Biochemist: A tyrosine sits just before two leucines near the end of our target, the RNA polymerase sigma-70 region 2 domain-containing protein of Flavivirga rizhaonensis. The binder is a nanobody, numbered sequentially along its chain.

Target: MNNKIFSNKELMERVKRSDHKAYKLLYERLWESLYIKAFSMLGDKDLAKDVIQDIWISLWEGRSEIKNDNIEGYLMNAVRFKVYNEFRNLKYQNYLLS

Starting nanobody: QVQLVESGGGSVQAGGSLRLSCVASGDTSSIDAMGWFRQAPGKEREGVAALLVVDGEPYYADSVKGRFTVSLDNAKNTVYLQMNSLKPEDTALYYCAAINVLIRRRRAILRPDYWGQGTQVTVSA

The two are predicted to dock like this:
Amino acid sequence: MNNKIFSNKELMERVKRSDHKAYKLLYERLWESLYIKAFSMLGDKDLAKDVIQDIWISLWEGRSEIKNDNIEGYLMNAVRFKVYNEFRNLKYQNYLLS
Amino acid sequence: QVQLVESGGGSVQAGGSLRLSCVASGDTSSIDAMGWFRQAPGKEREGVAALLVVDGEPYYADSVKGRFTVSLDNAKNTVYLQMNSLKPEDTALYYCAAINVLIRRRRAILRPDYWGQGTQVTVSA
């Protein structure tokens, strides 16, 4: 018998029911990949940490209203939205900067 | 690793239309934008159009605004470039690109990380 391993979808369902242990486990699984993405976009460790902190706080506060089945993709898009909202006039200038 | 395959290039007379397609495969979840670049003989490669994956917001070079439309079909991982009112100066090798967005010095930089092999567009007078 294999032990059941909770999927991220299962953890998020528990998070929606205010399970702090599921929230902590989901954070432990996903925070590094989200941080790597934020840092790749921003090039600044402190800004990237701020983005990740805001995203996880927002996830907890809005947990009952999230309808997306793919929590990994949802959070990755949340990183993009946070970064893009700071710089809404994205124009593709300097796209081949070295 | 992302693979990009373009199609739809060809020859048309000035004033004509073409639609380019680009299918993305591999690890596409990390890509911020998809878009089109072109290189005419003797010129540097230039950006044509790009589209943010997250919300579909498009960006265009000034030379193609109003004539070209970029769009994305997320279900097929396919980006399109509808090119209307084509001019001889649009003649180029057109590349699909998977693009990461960088924010540096409070500016957004669209950096292509993956490229297709290109598809030729030729517009005769």
């Amino acid at each position: 018998m294999n032990n059941k391993i909770f999927s991220n979808k299962e953890l998020m369902e528990r998070v929606k029911r205010s399970d702090h242990k599921a929230y902590k486990l989901l954070y432990e699984r996903l925070w590094e990949s989200l941080y790597i993405k934020a840092f790749s976009m921003l090039g600044d460790k402190d800004l990237a940490k701020d983005v990740i902190q805001d995203i996880w706080i927002s996830l907890w506060e809005g947990r009952s209203e999230i309808k997306n089945d793919n929590i990994e993709g949802y959070l990755m898009n949340a990183v993009r939205f946070k970064v893009y909202n700071e710089f809404r006039n994205l124009k593709y200038q300097n796209y081949l900067l070295s | 690793q992302v693979q990009l395959v373009e199609s739809g290039g060809g020859s048309v007379q000035a004033g004509g239309s073409l639609r380019l397609s680009c299918v993305a495969s591999g690890d596409t979840s990390s890509i911020d934008a998809m878009g089109w670049f072109r290189q005419a003989p003797g010129k540097e490669r230039e950006g044509v159009a790009a589209l943010l994956v997250v919300d579909g917001e498009p960006y265009y070079a000034d030379s193609v605004k109003g004539r070209f439309t970029v769009s994305l079909d997320n279900a097929k991982n396919t980006v399109y470039l509808q090119m209307n009112s084509l001019k001889p100066e649009d003649t180029a090798l057109y590349y699909c690109a998977a693009i990461n967005v960088l924010i540096r010095r409070r500016r957004a930089i669209l950096r292509p990380d993956y490229w297709g092999q290109g598809t030729q567009v030729t517009v005769s007078a």

Structural biologist: Every structure and binding outcome here is a prediction from modeled complexes, not a measurement. Each mutant is built on the best design so far and compared with it.

Biochemist: What do R104N and R107L do in the nanobody's CDR3?

Structural biologist: The starting design has no reliable pose, so neither arginine has known partners. Predicted affinity decreases. The mutant cannot be placed confidently either, leaving no contacts to explain why.

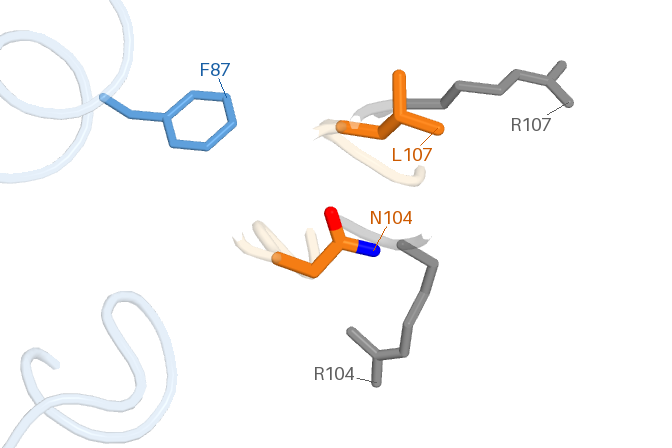
R104N and R107L near target F87, with the old binder overlaid on the new pose, old side chains gray, new ones orange and target residues blue. Each close-up shows one of several predicted models, with close polar atoms joined by dashes; the description keeps to bonds found in a majority of the models.

Biochemist: And Y59Q in CDR2 with A108L in CDR3?

Structural biologist: Again, the old contacts are unknown. The pair is predicted to strengthen binding and becomes the best design so far. A pose emerges: Q59 packs against target Y92 and Y95, with a backbone hydrogen bond to Y95, while L108 meets Y92. Leucine offers an aromatic ring more greasy surface than alanine, though either mutation could be responsible.

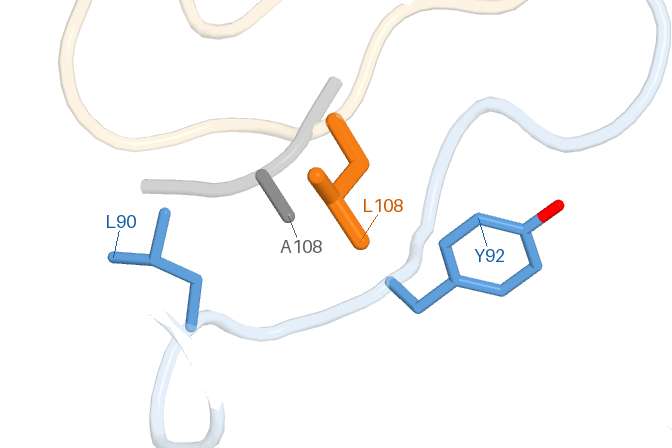
A108L beside target L90 and Y92.

Biochemist: What about A50L with R104W?

Structural biologist: A50, in CDR2, rests against target Y95, and R104 hydrogen-bonds to the target's M41 backbone. Predicted affinity decreases sharply, and the pose becomes uncertain. Tryptophan may be unable to reproduce arginine's long polar reach.

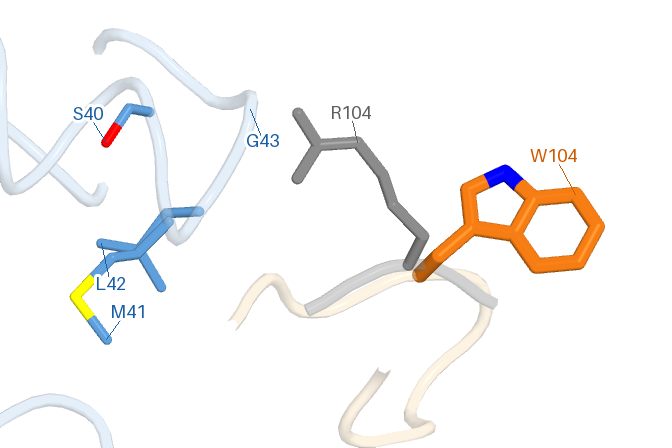
R104W with target S40, M41, L42 and G43.

Biochemist: Suppose CDR3 takes L102M and R107V.

Structural biologist: L102 grazes target S40 and M41, and R107 grazes L90. The calculation has no real preference, so neither is kept. M102 remains peripheral, and V107 packs against target Q93 without evident benefit.

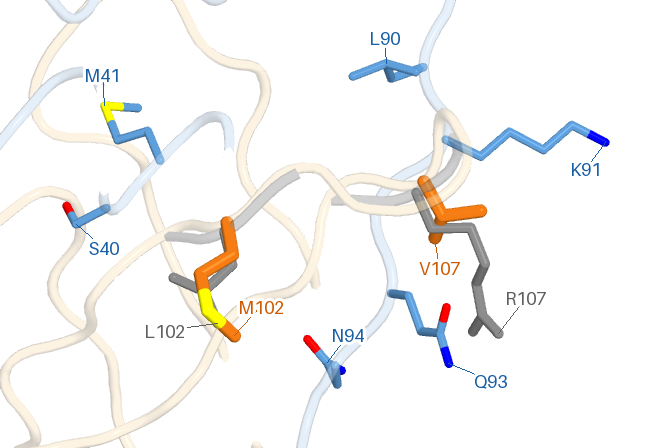
R107V and L102M with target S40, M41, L90, K91, Q93 and N94.

Biochemist: And V101I with R107I, in the same loop?

Structural biologist: V101 lies against target M41, while R107 only brushes L90. This mutant is disfavored by the calculation. I101 now meets target Y84, and I107 meets Q93. Giving up the M41 contact may cost something, but the mutations cannot be separated.

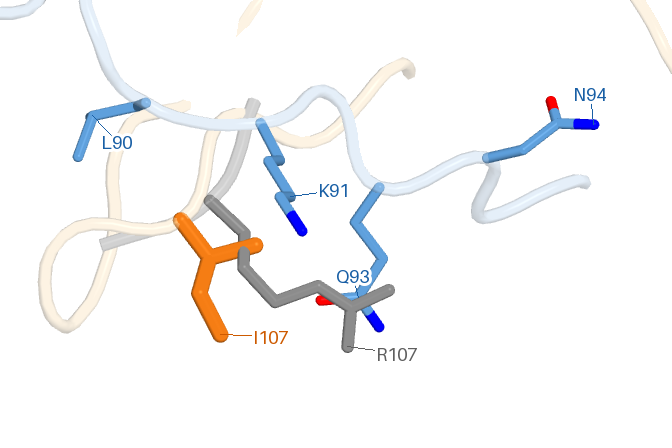
R107I with target L90, K91, Q93 and N94.

Biochemist: How do R104F and L108G fare?

Structural biologist: They replace the hydrogen bond donor to target M41 and the leucine against Y92. Together they are predicted to weaken binding greatly, and no dependable pose remains. Phenylalanine's ring cannot donate that bond, and glycine has no side chain to pack, so both may contribute.

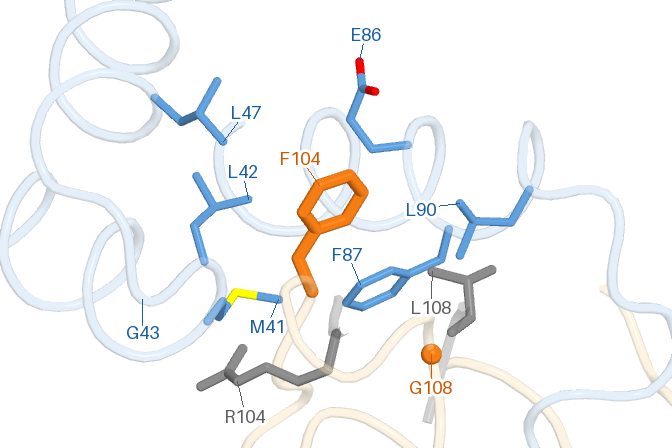
R104F and L108G with target M41, L42, G43, L47, E86, F87 and L90.

Biochemist: What about P58R with L108P?

Structural biologist: P58, in CDR2, has no consistent partner, whereas L108 leans on target Y92. The calculation strongly disfavors the pair, and the placement is unreliable. Proline at 108 removes leucine's reach and a backbone NH, while losing proline at 58 might loosen CDR2.

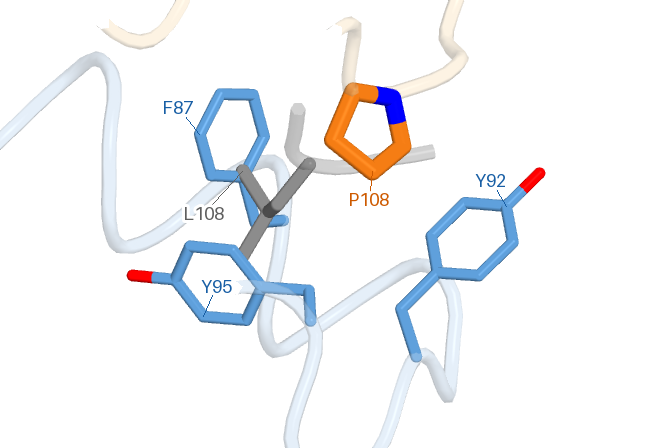
L108P with target F87, Y92 and Y95.

Biochemist: Do aromatics suit CDR3, as in L102W and R106F?

Structural biologist: L102 skims target S40 and M41, and R106 packs against L90. Predicted affinity is essentially unchanged, and the design stays as it was. W102 still only skims its neighbors, F106 hardly reaches L90, and the binder's L108 gains target Y95. The added rings apparently find little to cover.

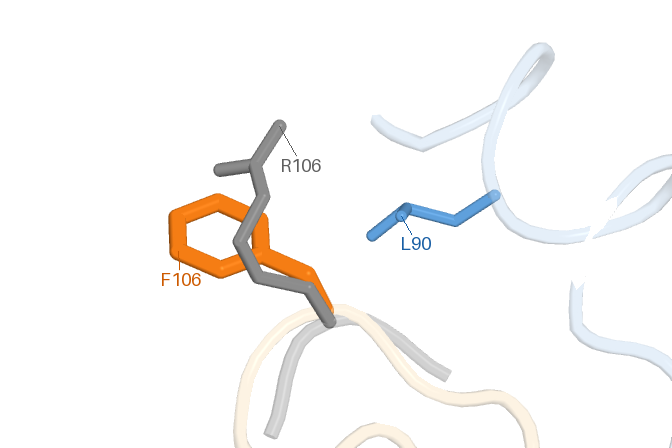
R106F beside target L90.

Biochemist: And L52V in CDR2 with L110F in CDR3?

Structural biologist: L52 lightly touches target Y84 and Y92, while L110 sits against Y95. Predicted affinity decreases steeply, with no trustworthy pose. Valine shortens one side chain and phenylalanine enlarges the other, but the contacts do not identify the cause.

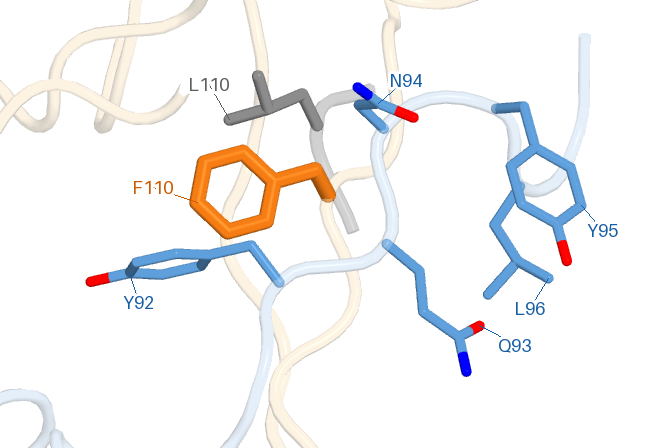
L110F with target Y92, Q93, N94, Y95 and L96.

Biochemist: What happens in CDR1 with I31V and D32W?

Structural biologist: I31 makes a backbone hydrogen bond to target R80, and D32 forms salt bridges with K37 and R80. The mutant is heavily disfavored by the calculation and loses its defined pose. A neutral, bulky ring probably suits that positive patch poorly.

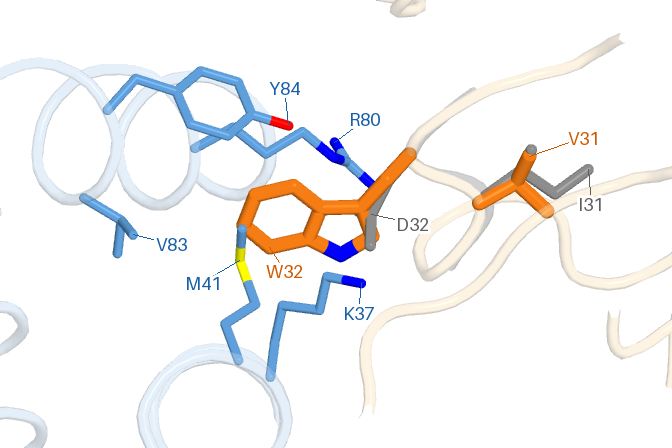
D32W and I31V overlaid on the earlier pose, with target K37, M41, R80, V83 and Y84.

Biochemist: And D32L with L110E?

Structural biologist: D32 pairs with target K37 and R80, and L110 packs against Y95. These mutations are predicted to weaken binding severely, leaving the pose unresolved. Plausibly both are mismatched: one removes charge from a salt bridge, and the other puts charge into a hydrophobic contact.

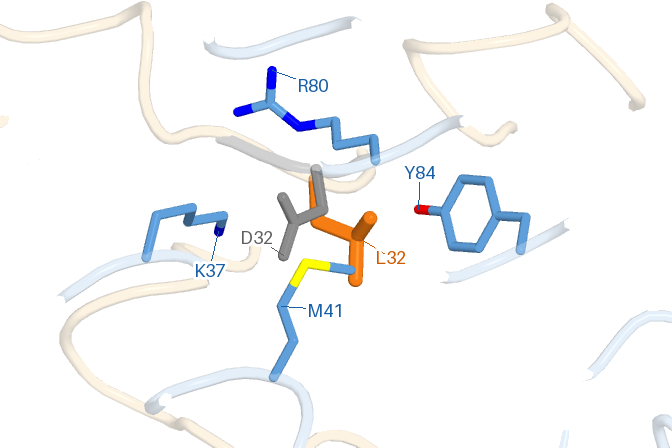
D32L overlaid on the earlier pose, with target K37, M41, R80 and Y84.

Biochemist: What comes of A50Y with R106S?

Structural biologist: A50 contacts target Y95, and R106 contacts L90. Predicted affinity holds about level, so neither is adopted. The pose shifts: Y50 has no steady partner, S106 hydrogen-bonds to target N94, the binder's L108 trades Y92 for F87, and its Q59 also leaves Y92. Gains and losses seem to cancel.

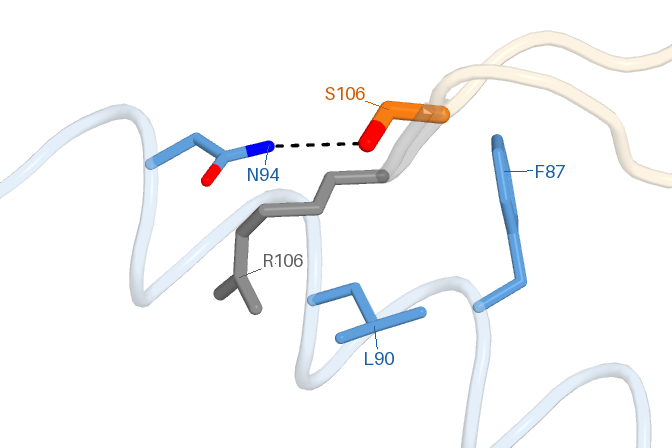
R106S with target F87, L90 and N94.

Biochemist: How about L52D with R104F?

Structural biologist: L52 brushes target Y84 and Y92, and R104 bonds to the M41 backbone. Predicted affinity decreases greatly, and the model cannot settle on a pose. The hydrogen bond donor is gone again, and aspartate may be costly to bury near aromatic rings.

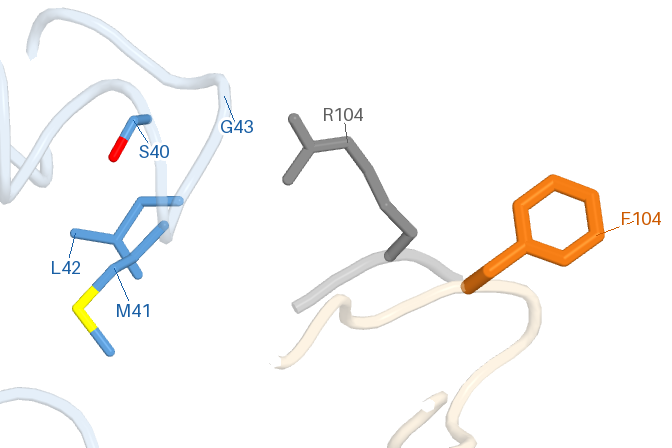
R104F overlaid on the earlier pose, with target S40, M41, L42 and G43.

Biochemist: And I31T with Q59Y, restoring the original tyrosine?

Structural biologist: I31 has its backbone bond to target R80, while Q59 packs against Y92 and Y95, with a backbone bond to Y95. The calculation favors this mutant, now the best design so far. The pose shifts, leaving T31 just touching R80 and Y59 against Y95. The binder's V53 and V54 leave R80, and its L108 leaves Y92. In exchange, its framework F37 reaches target S98, Y60 makes a backbone hydrogen bond to Y95, and R107 packs against Y95. A closer grip on the target's tail may explain the gain. It also suggests that A108L mattered more than Y59Q earlier.

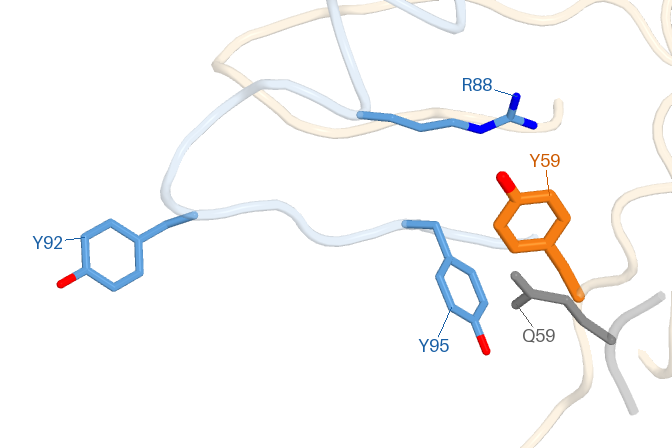
Q59Y with target R88, Y92 and Y95.

Biochemist: What do L102F and L110F do in this background?

Structural biologist: L102 grazes target S40 and M41. L110 now packs against Y95 and L97, with backbone-to-backbone bonds to L96 and S98. Predicted affinity increases, and both mutations are carried forward. F102 settles against M41, F110 keeps L97 and the backbone bonds, and the binder's F37 gains L97. Better hydrophobic packing is the likely reason. L110F fared badly alongside L52V, so its partner mutation or the earlier pose may have been the problem.

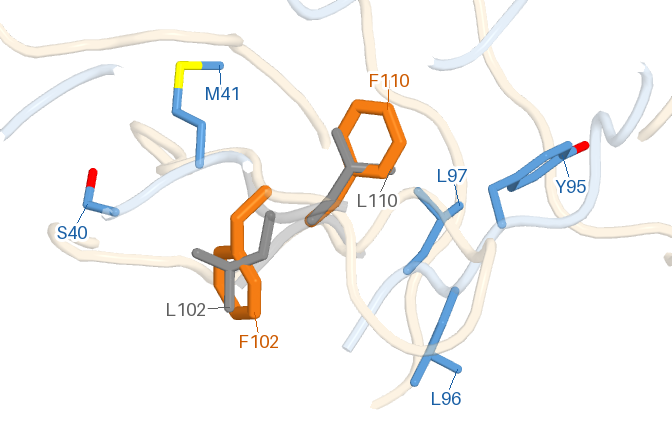
L110F and L102F with target S40, M41, Y95, L96 and L97.

Biochemist: What about R107S with F110N?

Structural biologist: R107 lies along target N94, Y95 and L96, while F110 covers L97 and bonds to the L96 and S98 backbone. The pair is predicted to weaken binding drastically, with no credible pose. Smaller polar side chains probably sacrifice the packing that supports those backbone bonds.

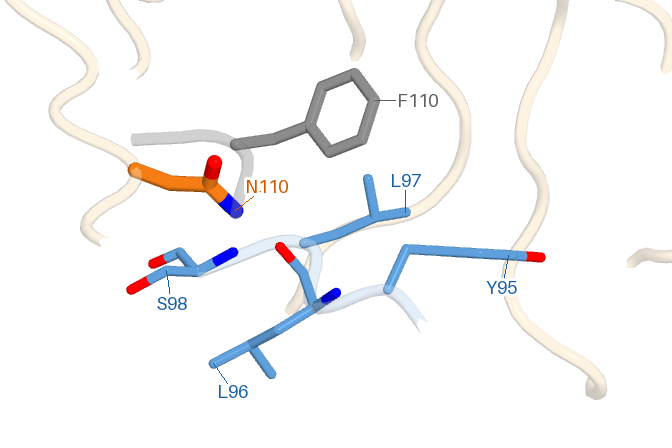
F110N overlaid on the earlier pose, with target Y95, L96, L97 and S98.

Biochemist: And D32Y with R104L?

Structural biologist: D32 bridges target K37 and R80, and R104 now hydrogen-bonds to the S40 backbone. The calculation strongly disfavors the mutant, whose position becomes uncertain. Losing both charged anchors is a plausible cause.

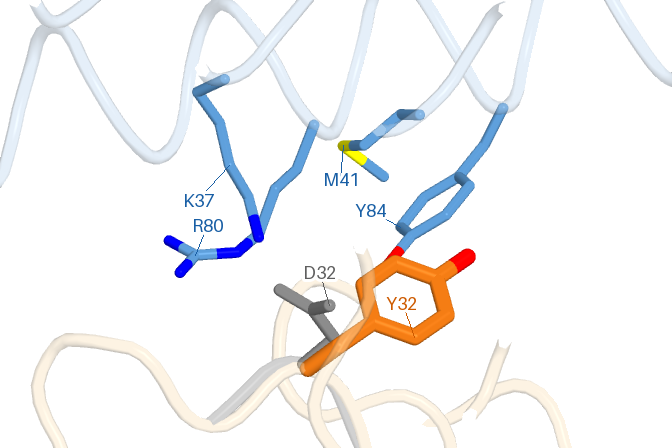
D32Y overlaid on the earlier pose, with target K37, M41, R80 and Y84.

Biochemist: Which design comes out best overall?

Structural biologist: The one carrying I31T, L102F, A108L and L110F. Its predicted affinity is far above the start's, and its modeled interface is confident.

Final nanobody: QVQLVESGGGSVQAGGSLRLSCVASGDTSSTDAMGWFRQAPGKEREGVAALLVVDGEPYYADSVKGRFTVSLDNAKNTVYLQMNSLKPEDTALYYCAAINVFIRRRRLIFRPDYWGQGTQVTVSA

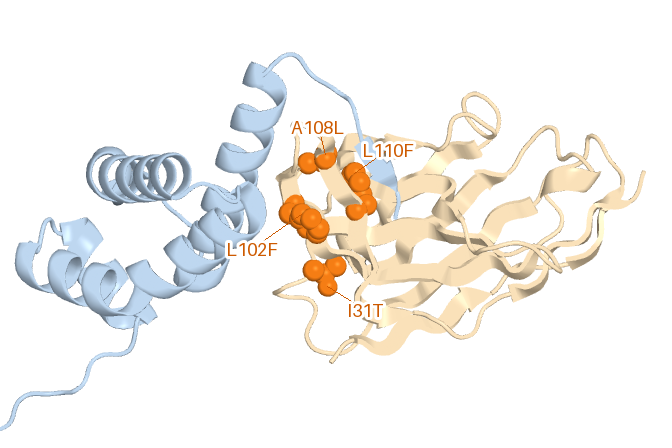
The final complex, with the target pale blue, the binder pale orange and side chains differing from the start as orange spheres.

Biochemist: So what does this target want from a binder?

Structural biologist: The predictions favor backbone pairing with the target's tail, surrounded by hydrophobic packing. The binder's L108 bonds to N94 and L96 while packing against Y84, F87 and Y95. Its F110 bonds to L96 and S98 and covers L97, helped by framework F37. Its Y59, Y60 and R107 hold Y95.

On the target's helices, the favored side chains are mostly nonpolar: F102 against M41, I103 against V83 and F87, and L52, V54 and V101 around Y84. Charge has specific places, with the binder's D32 facing K37 and R80, D55 facing R88, and R104 reaching the S40 backbone.

The predictions argue against replacing the binder's D32 or R104, shortening L52, putting glycine or proline at 108, or making 110 polar. Those changes all came in pairs, so each warning is an inference.